Engineer: The target is an addiction module toxin of the RelE/StbE family from Helicobacter. The nanobody covers a surface made of two helical stretches, Val8 to Leu15 and Lys38 to Ser46, bordered by the segment from His80 to Leu85. Numbering runs straight along each chain as shown, not by an antibody scheme.

Target sequence: MKVQNQRVFLELKKLCQMTSLFKRMLKSLNPQDLSKLKIMIRTILSGKQLPRNYAKHPLKSQATYLDCHVRPDLVLIYRHDNSGLLLVDLGKHNKVFKK

Starting nanobody: QVQLVESGGGPVEAGGSLRLSCAASGRISNNYIMAWFRQAPGKEREFLSVLSWAVGILSIADSVKGRFTMSRDPAKITVYLQMNGLKPEDTAVYYCAARPMGGDDDVDFDDAWADWGQGTQVTVSS

Predicted structure:
């Protein structure tokens, strides 16, 4: 894992939970996308929400899962509930939204 | 700069409950994050939970998940740690801490916790 990606991982570990999938995608993220991800997470943590109706729903229910575009073809899937903030997936649009 | 004052600690029987409070004053804002830590004698400080003023609970440590919860009351500018099912192992000084997330140009999450309370003692007897 690159040094910059490891530093971001360690700091995120202090702030939220992450799935194994998200951790893998973070490890390989290039520096430009890593910087954009940090901005997006700060935006989420500060309550400056993206426009409503951008969230994707799981097949079975009204989802607590949300999506946001870190850039046009880089999507973060996350959820936030009474247990905290969970970063679920990170990747290209067509890979993230496959069933 | 933020001033933090913890309260609500004290002796409690095993299995009991306590609610700790951390009253904040000074330049607190929606871009702050707040955390609870604890430190038992002779041990390193242990992270427990973290919350954003803007969006609420962010994370809670696995060692206390299901027993401890963190919440906030914006009207009183106070965060809480609700502790249930207390065990002798929970005996420690409990600290609250705060830090800003930085400005729009600063996206570094590495900042150390800048402001700390004095701590409040929790003692759990068997």
């Amino acid at each position: 894992m690159k040094v910059q990606n490891q530093r971001v991982f360690l700091e995120l570990k202090k702030l939220c939970q992450m799935t194994s999938l998200f951790k893998r995608m973070l490890k390989s993220l290039n520096p430009q996308d890593l910087s954009k991800l940090k901005i997006m997470i700060r935006t989420i943590l500060s309550g400056k929400q993206l426009p409503r109706n951008y969230a994707k729903h799981p097949l079975k229910s009204q989802a607590t899962y949300l999506d946001c575009h870190v850039r046009p073809d880089l999507v973060l899937i996350y959820r936030h509930d009474n247990s905290g903030l969970l970063l679920v997936d990170l990747g290209k649009h067509n890979k993230v939204f496959k069933k | 700069q933020v001033q933090l004052v913890e309260s609500g600690g004290g002796p409690v029987e095993a299995g009991g409950s306590l609610r700790l409070s951390c009253a904040a004053s000074g330049r607190i804002s929606n871009n702050y994050i707040m955390a609870w830590f604890r430190q038992a004698p002779g041990k390193e400080r242990e992270f427990l939970s973290v919350l954003s003023w803007a969006v609420g609970i962010l994370s809670i440590a696995d060692s206390v998940k299901g027993r401890f919860t963190m919440s906030r009351d914006p009207a009183k500018i106070t965060v809480y740690l609700q502790m249930n099912g207390l065990k002798p192992e929970d005996t420690a000084v409990y600290y609250c801490a705060a830090r800003p997330m930085g400005g729009d140009d600063d996206v570094d999450f590495d900042d150390a916790w800048a402001d700390w309370g004095q701590g409040t003692q929790v003692t759990v007897s068997s």

Engineer: What does this surface offer, and how does the starting design sit on it?

Analyst: It offers a greasy patch (Leu12, Leu15, Ile41, Leu45) ringed by charge: Lys14, Lys38 and Arg42 are positive, Glu11 negative. The binder's CDR2 lies along Leu45 and the His80 to Leu85 segment, where Ile57 and Leu58 make backbone hydrogen bonds to His80 and Leu85. Its CDR3 covers the helices, with Phe109 against Glu11, Leu15 and Lys38. All of this, poses and rankings alike, comes from a structure prediction model; no experiment has tested it.

Engineer: Start with p.Leu58Met in CDR2 plus p.Phe109Glu in CDR3. How should that double mutant be ranked against the parent sequence in binding the target?

Analyst: Below it, by prediction, so the parent sequence stays as it is. Met58 keeps the backbone pairing with Leu85 but loses its side-chain contact there. Glu109 has no steady contact, whereas Phe109 touches three target residues, and the binder's Arg99 loses its salt bridge with Glu11. A likely factor is that an acid replaces an aromatic ring close to the acidic Glu11, though the two edits are not separated.

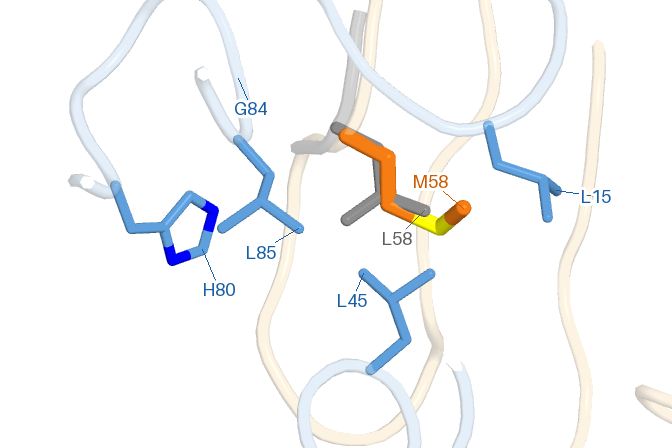
Close-up of p.Leu58Met, with the old side chain in gray, the new one in orange and target residues Leu15, Leu45, His80, Gly84 and Leu85 in blue. These views use one predicted model apiece and draw its polar contacts as dashes; the discussion ignores those that don't recur across predictions.

Engineer: Now p.Val107Leu alone, in CDR3. Would this mutant lose grip on the target?

Analyst: No, its grip is predicted to tighten, and the edit is carried forward into the parent sequence. Val107 has no steady target contact; Leu107 packs against Leu12 and Lys38. The larger oily side chain probably reaches the greasy helical patch better.

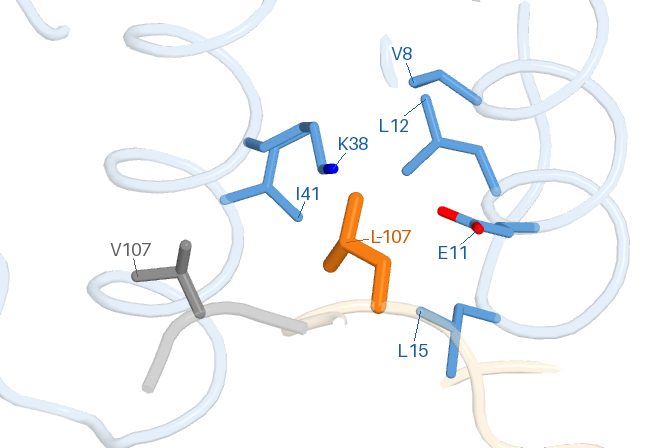
Close-up of p.Val107Leu, with the old binder laid onto the new pose and target residues Val8, Glu11, Leu12, Leu15, Lys38 and Ile41 shown.

Engineer: Next, p.Leu58Pro together with p.Leu107Thr. What would you expect this pair to do to the strength of binding, if anything?

Analyst: Weaken it greatly, by prediction; the parent sequence is kept. The model no longer settles on a pose. In the parent, Leu58 packs on Leu45 and Leu85 and pairs backbone to backbone with Leu85, while Leu107 covers Leu12 and Lys38. Proline constrains the backbone and threonine is smaller and more polar, so either could plausibly do harm. The pair cannot say which matters more.

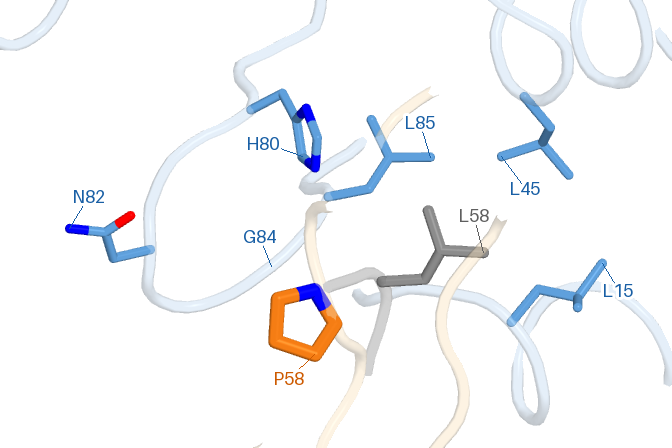
Close-up of p.Leu58Pro, with the mutant laid onto the earlier design's pose and target residues Leu15, Leu45, His80, Asn82, Gly84 and Leu85 shown.

Engineer: Take p.Ile57Asn in CDR2 with p.Met101Ser in CDR3. Where does that mutant rank?

Analyst: Far below the parent sequence in predicted binding, so neither edit is kept. Ile57 packs on Asn82 and Gly84 and makes a backbone hydrogen bond to His80; Met101 packs on Leu45 and Ser46. With both replaced, no dependable pose emerges. Each edit swaps an oily side chain for a polar one, which probably costs packing, but the blame cannot be divided.

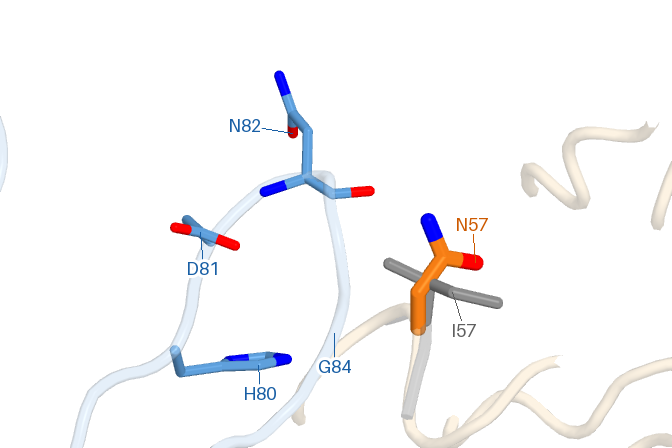
Close-up of p.Ile57Asn, with the mutant laid onto the earlier design's pose and target residues His80, Asp81, Asn82 and Gly84 shown.

Engineer: Position 101 again, this time p.Met101Phe by itself. If it were made, would the binder lose grip?

Analyst: No, the predicted grip stays about the same, and the parent sequence is unchanged. Phe101 keeps the contacts with Leu45 and Ser46 and adds one with Arg42. Both side chains are large and oily, which may be why the exchange is close to neutral.

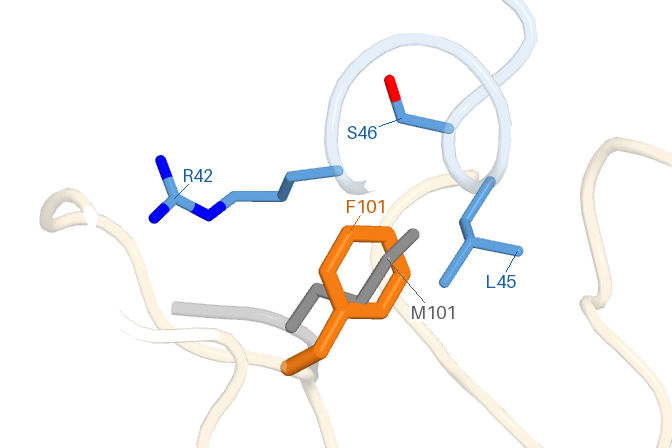
Close-up of p.Met101Phe, with target residues Arg42, Leu45 and Ser46 shown.

Engineer: Consider p.Ile57Pro with p.Asp110Trp, the latter late in CDR3. What happens to the strength of binding?

Analyst: It is expected to fall sharply, and the parent sequence stands. Asp110 has only a light touch on Lys14, while Ile57 has its packing and its backbone hydrogen bond to His80. The mutant's pose is unreliable, so its new contacts cannot be read. Proline's constrained backbone may be unsuitable at 57, but the bulky tryptophan could also contribute.

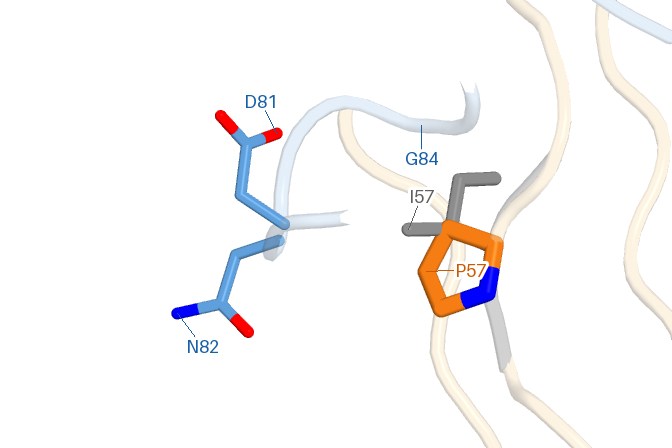
Close-up of p.Ile57Pro, with target residues Asp81, Asn82 and Gly84 shown.

Engineer: And p.Gly56Leu with p.Ile57Lys, neighbors in CDR2? Above or below the parent sequence?

Analyst: Far below, according to the model, and neither edit is adopted. Gly56 only grazes His80, whereas Ile57 packs on Asn82 and Gly84. Again the model finds no trustworthy placement. Lysine puts a charge where an oily side chain had packed, and leucine adds bulk beside it; either is a plausible cause.

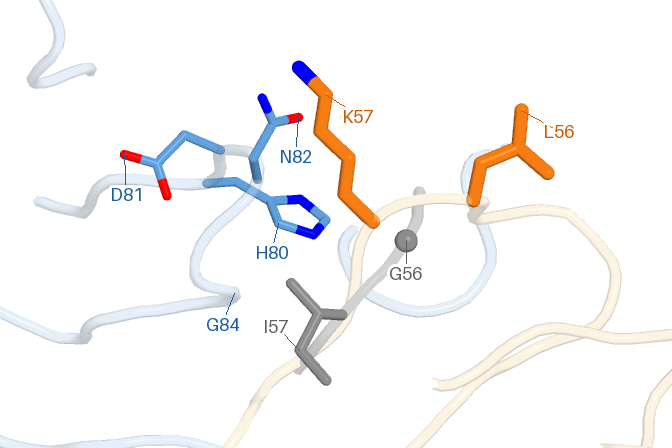
Close-up of p.Gly56Leu and p.Ile57Lys, with target residues His80, Asp81, Asn82 and Gly84 shown.

Engineer: What about p.Val55Ile in CDR2 with p.Ala112Ser in CDR3? Does this mutant lose grip?

Analyst: No, a tighter grip is predicted, and both edits join the parent sequence. Val55 packs on Leu45 and His80; Ile55 keeps those contacts and adds Ile44. Position 112 has no steady target contact before or after. Leu107 also gains a contact with Arg42. The slightly larger oily side chain at 55 is the likelier contributor, though the edits are not tested apart.

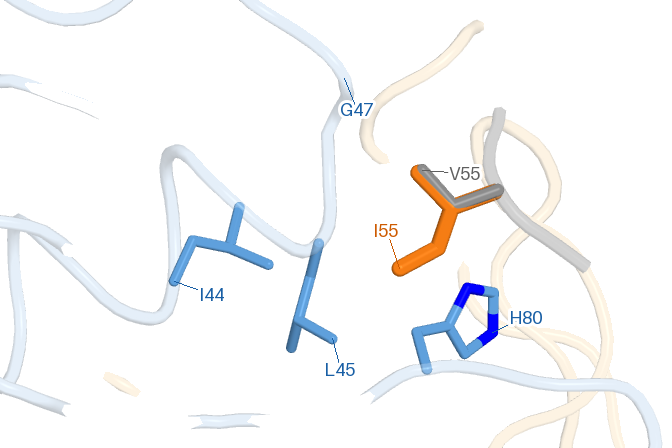
Close-up of p.Val55Ile, with target residues Ile44, Leu45, Gly47 and His80 shown.

Engineer: Then p.Gly56Ala with p.Asp104Val, the second in CDR3. What would you expect for binding strength?

Analyst: A large predicted loss, so the parent sequence stays. The contacts explain little: residue 56 still grazes His80, and residue 104 still lies lightly against Ile39 and Arg42. One possible reason is that valine removes a negative charge near the positive Arg42, but the alanine cannot be excluded.

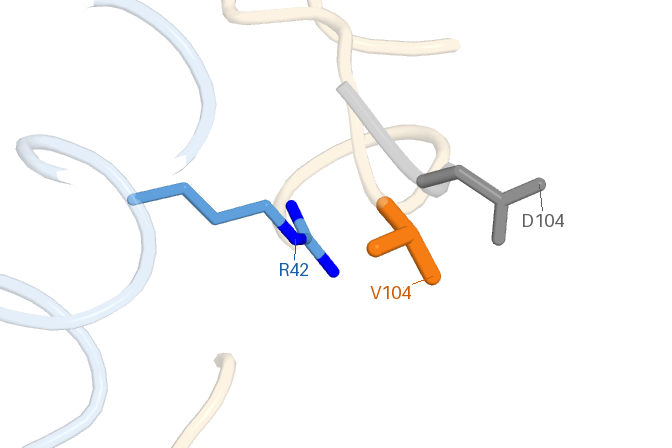
Close-up of p.Asp104Val, with target residue Arg42 shown.

Engineer: How does p.Asn31Ser in CDR1 with p.Gly103Lys in CDR3 rank?

Analyst: About level with the parent sequence, by prediction, and it is not carried forward. Residue 31 brushes Ser46 either way. Gly103 makes a backbone hydrogen bond to Arg42 that Lys103 lacks, leaving a light touch. Lysine and Arg42 are both positive, so no attraction is expected to make up for it, yet the pair appears tolerated.

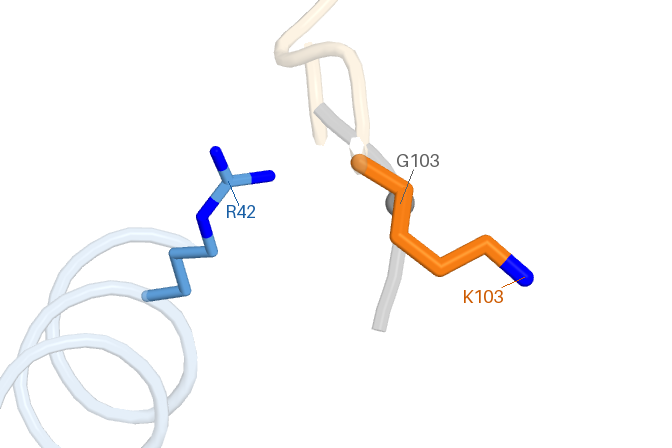
Close-up of p.Gly103Lys, with target residue Arg42 shown.

Engineer: Now p.Ala54Tyr with p.Leu58Asn, both in CDR2. Would the grip suffer?

Analyst: Yes, it is predicted to loosen severely, and the parent sequence is retained. Ala54 is a small residue packed on Ser46; Leu58 packs on Leu15, Leu45 and Leu85 and pairs with Leu85 through its backbone. The model cannot place the mutant with confidence. Tyrosine is much bulkier and asparagine more polar than what they replace, and both changes could hurt.

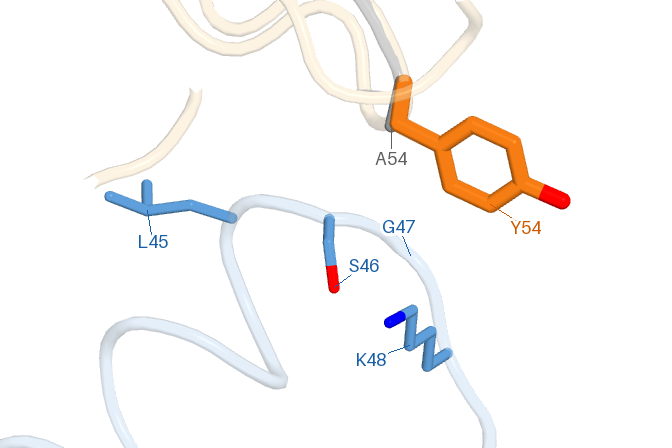
Close-up of p.Ala54Tyr, with the mutant laid onto the earlier design's pose and target residues Leu45, Ser46, Gly47 and Lys48 shown.

Engineer: Try p.Ile57Leu with p.Asp110Ser. Does binding get stronger, weaker, or neither?

Analyst: Probably neither; the prediction is about equal, and the parent sequence does not change. Leu57 keeps the backbone hydrogen bond to His80 and packs on Ser83 and Gly84 instead of Asn82 and Gly84. Ser110 gains a hydrogen bond to Lys14, while Gly103 loses its backbone one to Arg42. Leucine is as oily as isoleucine, which fits the mild result.

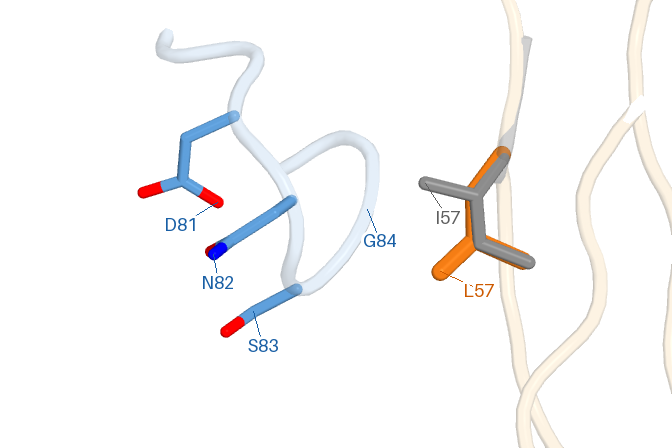
Close-up of p.Ile57Leu, with target residues Asp81, Asn82, Ser83 and Gly84 shown.

Engineer: Let me isolate p.Leu58Pro. How does it rank alone?

Analyst: Far below the parent sequence in the predictions, so leucine stays. With nothing else altered, the confident pose disappears, and with it the packing on Leu15, Leu45 and Leu85 and the backbone pairing with Leu85. Proline's constrained backbone probably suits this paired position poorly.

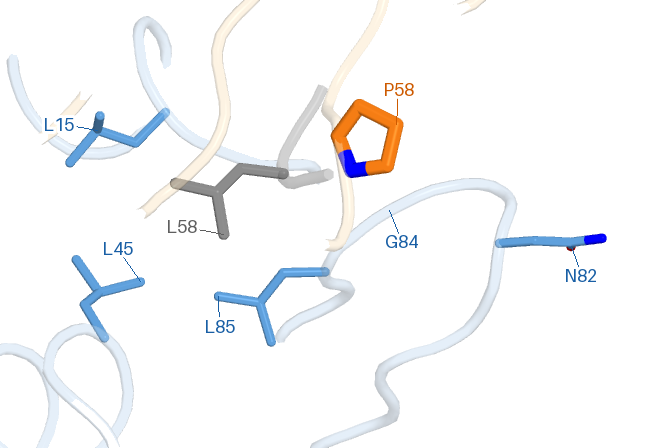
Close-up of p.Leu58Pro, with the mutant laid onto the earlier design's pose and target residues Leu15, Leu45, Asn82, Gly84 and Leu85 shown.

Engineer: Next, p.Asn30Leu in CDR1 with p.Asp105Trp in CDR3. Does this mutant lose grip?

Analyst: Yes, a weaker grip is predicted, and the parent sequence holds. This happens although Trp105 touches Leu12, Leu15, Lys38, Ile41 and Leu45, where Asp105 packs only on Ile39. Elsewhere, Gly102 loses a backbone hydrogen bond to Arg42, Leu107 loses its Arg42 contact, and Leu30 has no steady contact. Perhaps the large ring displaces better interactions; more contacts at one residue need not mean a better interface.

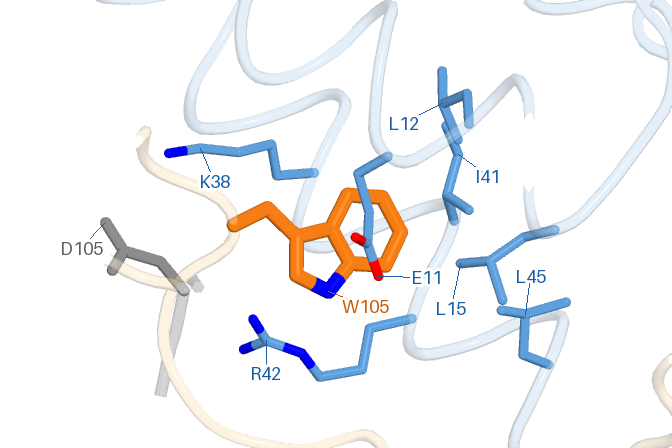
Close-up of p.Asp105Trp, with the old binder laid onto the new pose and target residues Glu11, Leu12, Leu15, Lys38, Ile41, Arg42 and Leu45 shown.

Engineer: And p.Val50Leu in CDR2 with p.Asp110Leu in CDR3? What is the likely effect on binding strength?

Analyst: Probably a gain, by prediction, and both edits enter the parent sequence. Residue 50 packs on Leu15 before and after. Asp110 only brushes Glu11 and Lys14, while Leu110 packs on Lys14 and Leu15. Asp106 also gains a salt bridge with Lys38, though Phe109 loses its contact with Glu11. Added oily surface around Leu15 is a reasonable explanation, with credit shared between the edits.

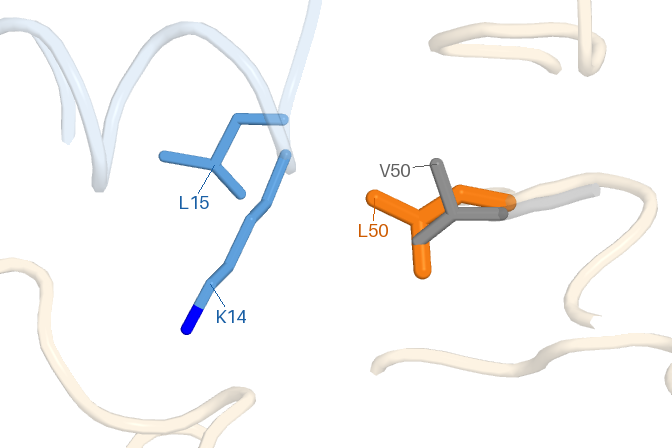
Close-up of p.Val50Leu, with target residues Lys14 and Leu15 shown.

Engineer: Where would p.Ile57Phe with p.Ser59Ile, both in CDR2, rank?

Analyst: Far below the parent sequence, as modelled, so both are dropped. Ile57 has its usual packing and backbone hydrogen bond, and Ser59 lies lightly against Lys14, Leu15 and Cys16. The mutant has no reliable pose. Both new side chains are oily but larger, so bulk may be the problem, at one position or both.

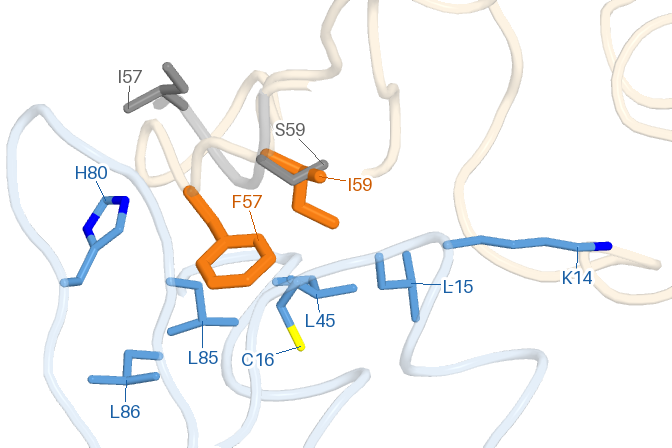
Close-up of p.Ile57Phe and p.Ser59Ile, with the mutant laid onto the earlier design's pose and target residues Lys14, Leu15, Cys16, Leu45, His80, Leu85 and Leu86 shown.

Engineer: Now p.Leu107Thr alone. Would its grip loosen?

Analyst: Yes, very much so in the prediction, and Leu107 stays. Leu107 now packs on Glu11, Leu12, Leu15, Lys38, Ile41 and Arg42; Thr107 only skims Lys38 and Arg42. Met101 also loses its backbone hydrogen bond to Arg42. A smaller, more polar side chain probably cannot fill the greasy patch.

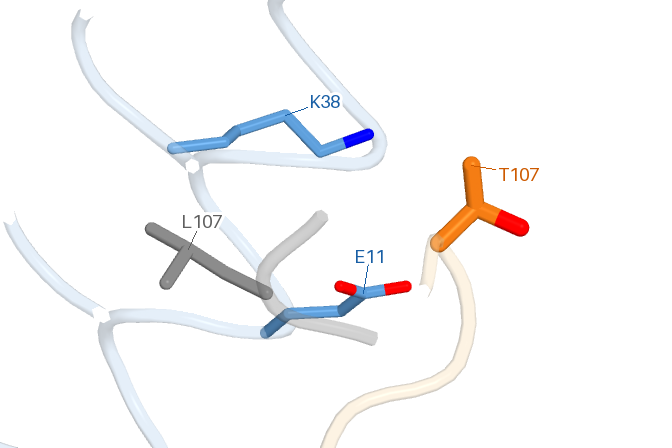
Close-up of p.Leu107Thr, with the old binder laid onto the new pose and target residues Glu11 and Lys38 shown.

Engineer: What would p.Ser59Arg do to binding strength?

Analyst: Probably nothing much; it is predicted to be about equal, and the parent sequence remains. Arg59 gains packing on Lys14, Leu15 and Cys16 and a hydrogen bond to the backbone of Lys14. Meanwhile, Asp104 and Asp106 lose their salt bridges with Arg42 and Lys38. Those gains and losses may offset each other.

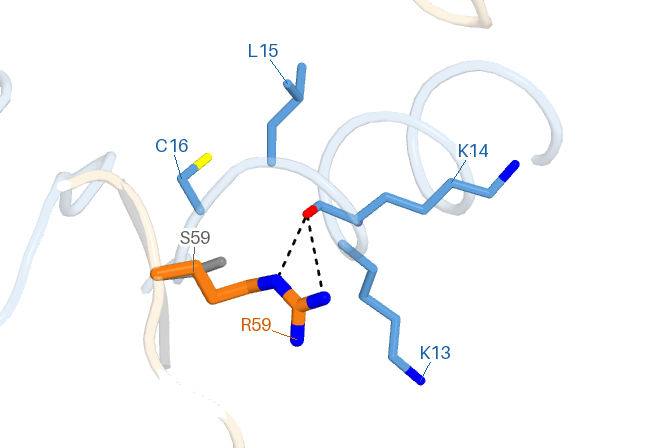
Close-up of p.Ser59Arg, with target residues Lys13, Lys14, Leu15 and Cys16 shown.

Engineer: Consider p.Ser52Thr in CDR2 with p.Leu107Ile in CDR3. How does this mutant rank?

Analyst: Far below the parent sequence, by prediction, and neither edit is taken up. Ser52 makes a side-chain hydrogen bond to the backbone of Leu45, and Leu107 has its broad packing. Both replacements are chemically similar to the originals, yet the pose is lost. Differences in side-chain shape may matter, but the contacts do not settle which edit is responsible.

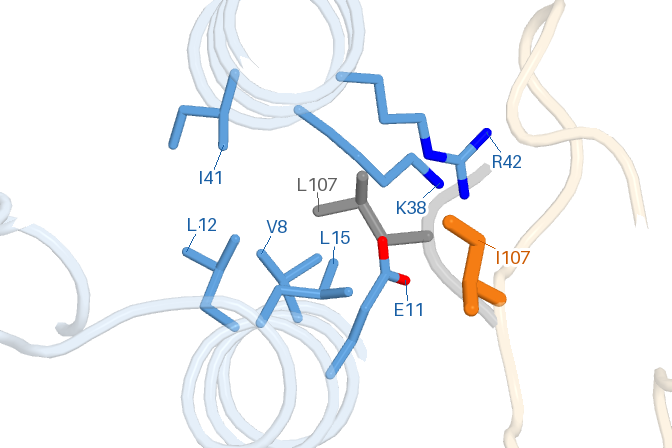
Close-up of p.Leu107Ile, with target residues Val8, Glu11, Leu12, Leu15, Lys38, Ile41 and Arg42 shown.

Engineer: Which sequence comes out best overall?

Analyst: The parent sequence carrying p.Val50Leu, p.Val55Ile, p.Val107Leu, p.Asp110Leu and p.Ala112Ser. It is predicted to bind far better than the starting design, with a confident modelled interface.

Best design: QVQLVESGGGPVEAGGSLRLSCAASGRISNNYIMAWFRQAPGKEREFLSLLSWAIGILSIADSVKGRFTMSRDPAKITVYLQMNGLKPEDTAVYYCAARPMGGDDDLDFLDSWADWGQGTQVTVSS

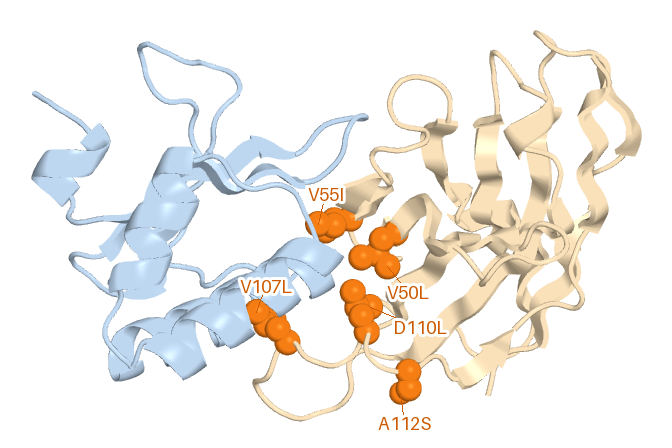
The whole final complex, with the target in pale blue, the binder in pale orange and the side chains that differ from the start as orange spheres.

Engineer: So what does this target want from a binder?

Analyst: The predictions favor a leucine at 107 above all, set into the patch around Leu12, Leu15 and Ile41. Valine ranks lower and threonine alone is very costly; isoleucine fails only in a pair, so its own effect is open. At 58 they favor leucine: proline alone is ruinous, while methionine and asparagine appear only in losing pairs. At 57 they favor a medium-sized oily residue. Leucine seems tolerated, whereas asparagine, proline, lysine and phenylalanine all sit in pairs that fall far.

Engineer: And the supporting positions?

Analyst: Leucines at 50 and 110 and isoleucine at 55 look helpful, though each arrived with a partner. Position 101 accepts methionine or phenylalanine; serine there is doubtful. Keeping Phe109 and the small Ala54 also looks prudent, on paired evidence. Acids suit the neighborhood of Lys14, Lys38 and Arg42, as with Asp111, Asp106 and Asp104, but an acid facing Glu11 has less to recommend it. What to avoid is proline at 58, polar or undersized residues at 107, and bulk added merely to collect contacts.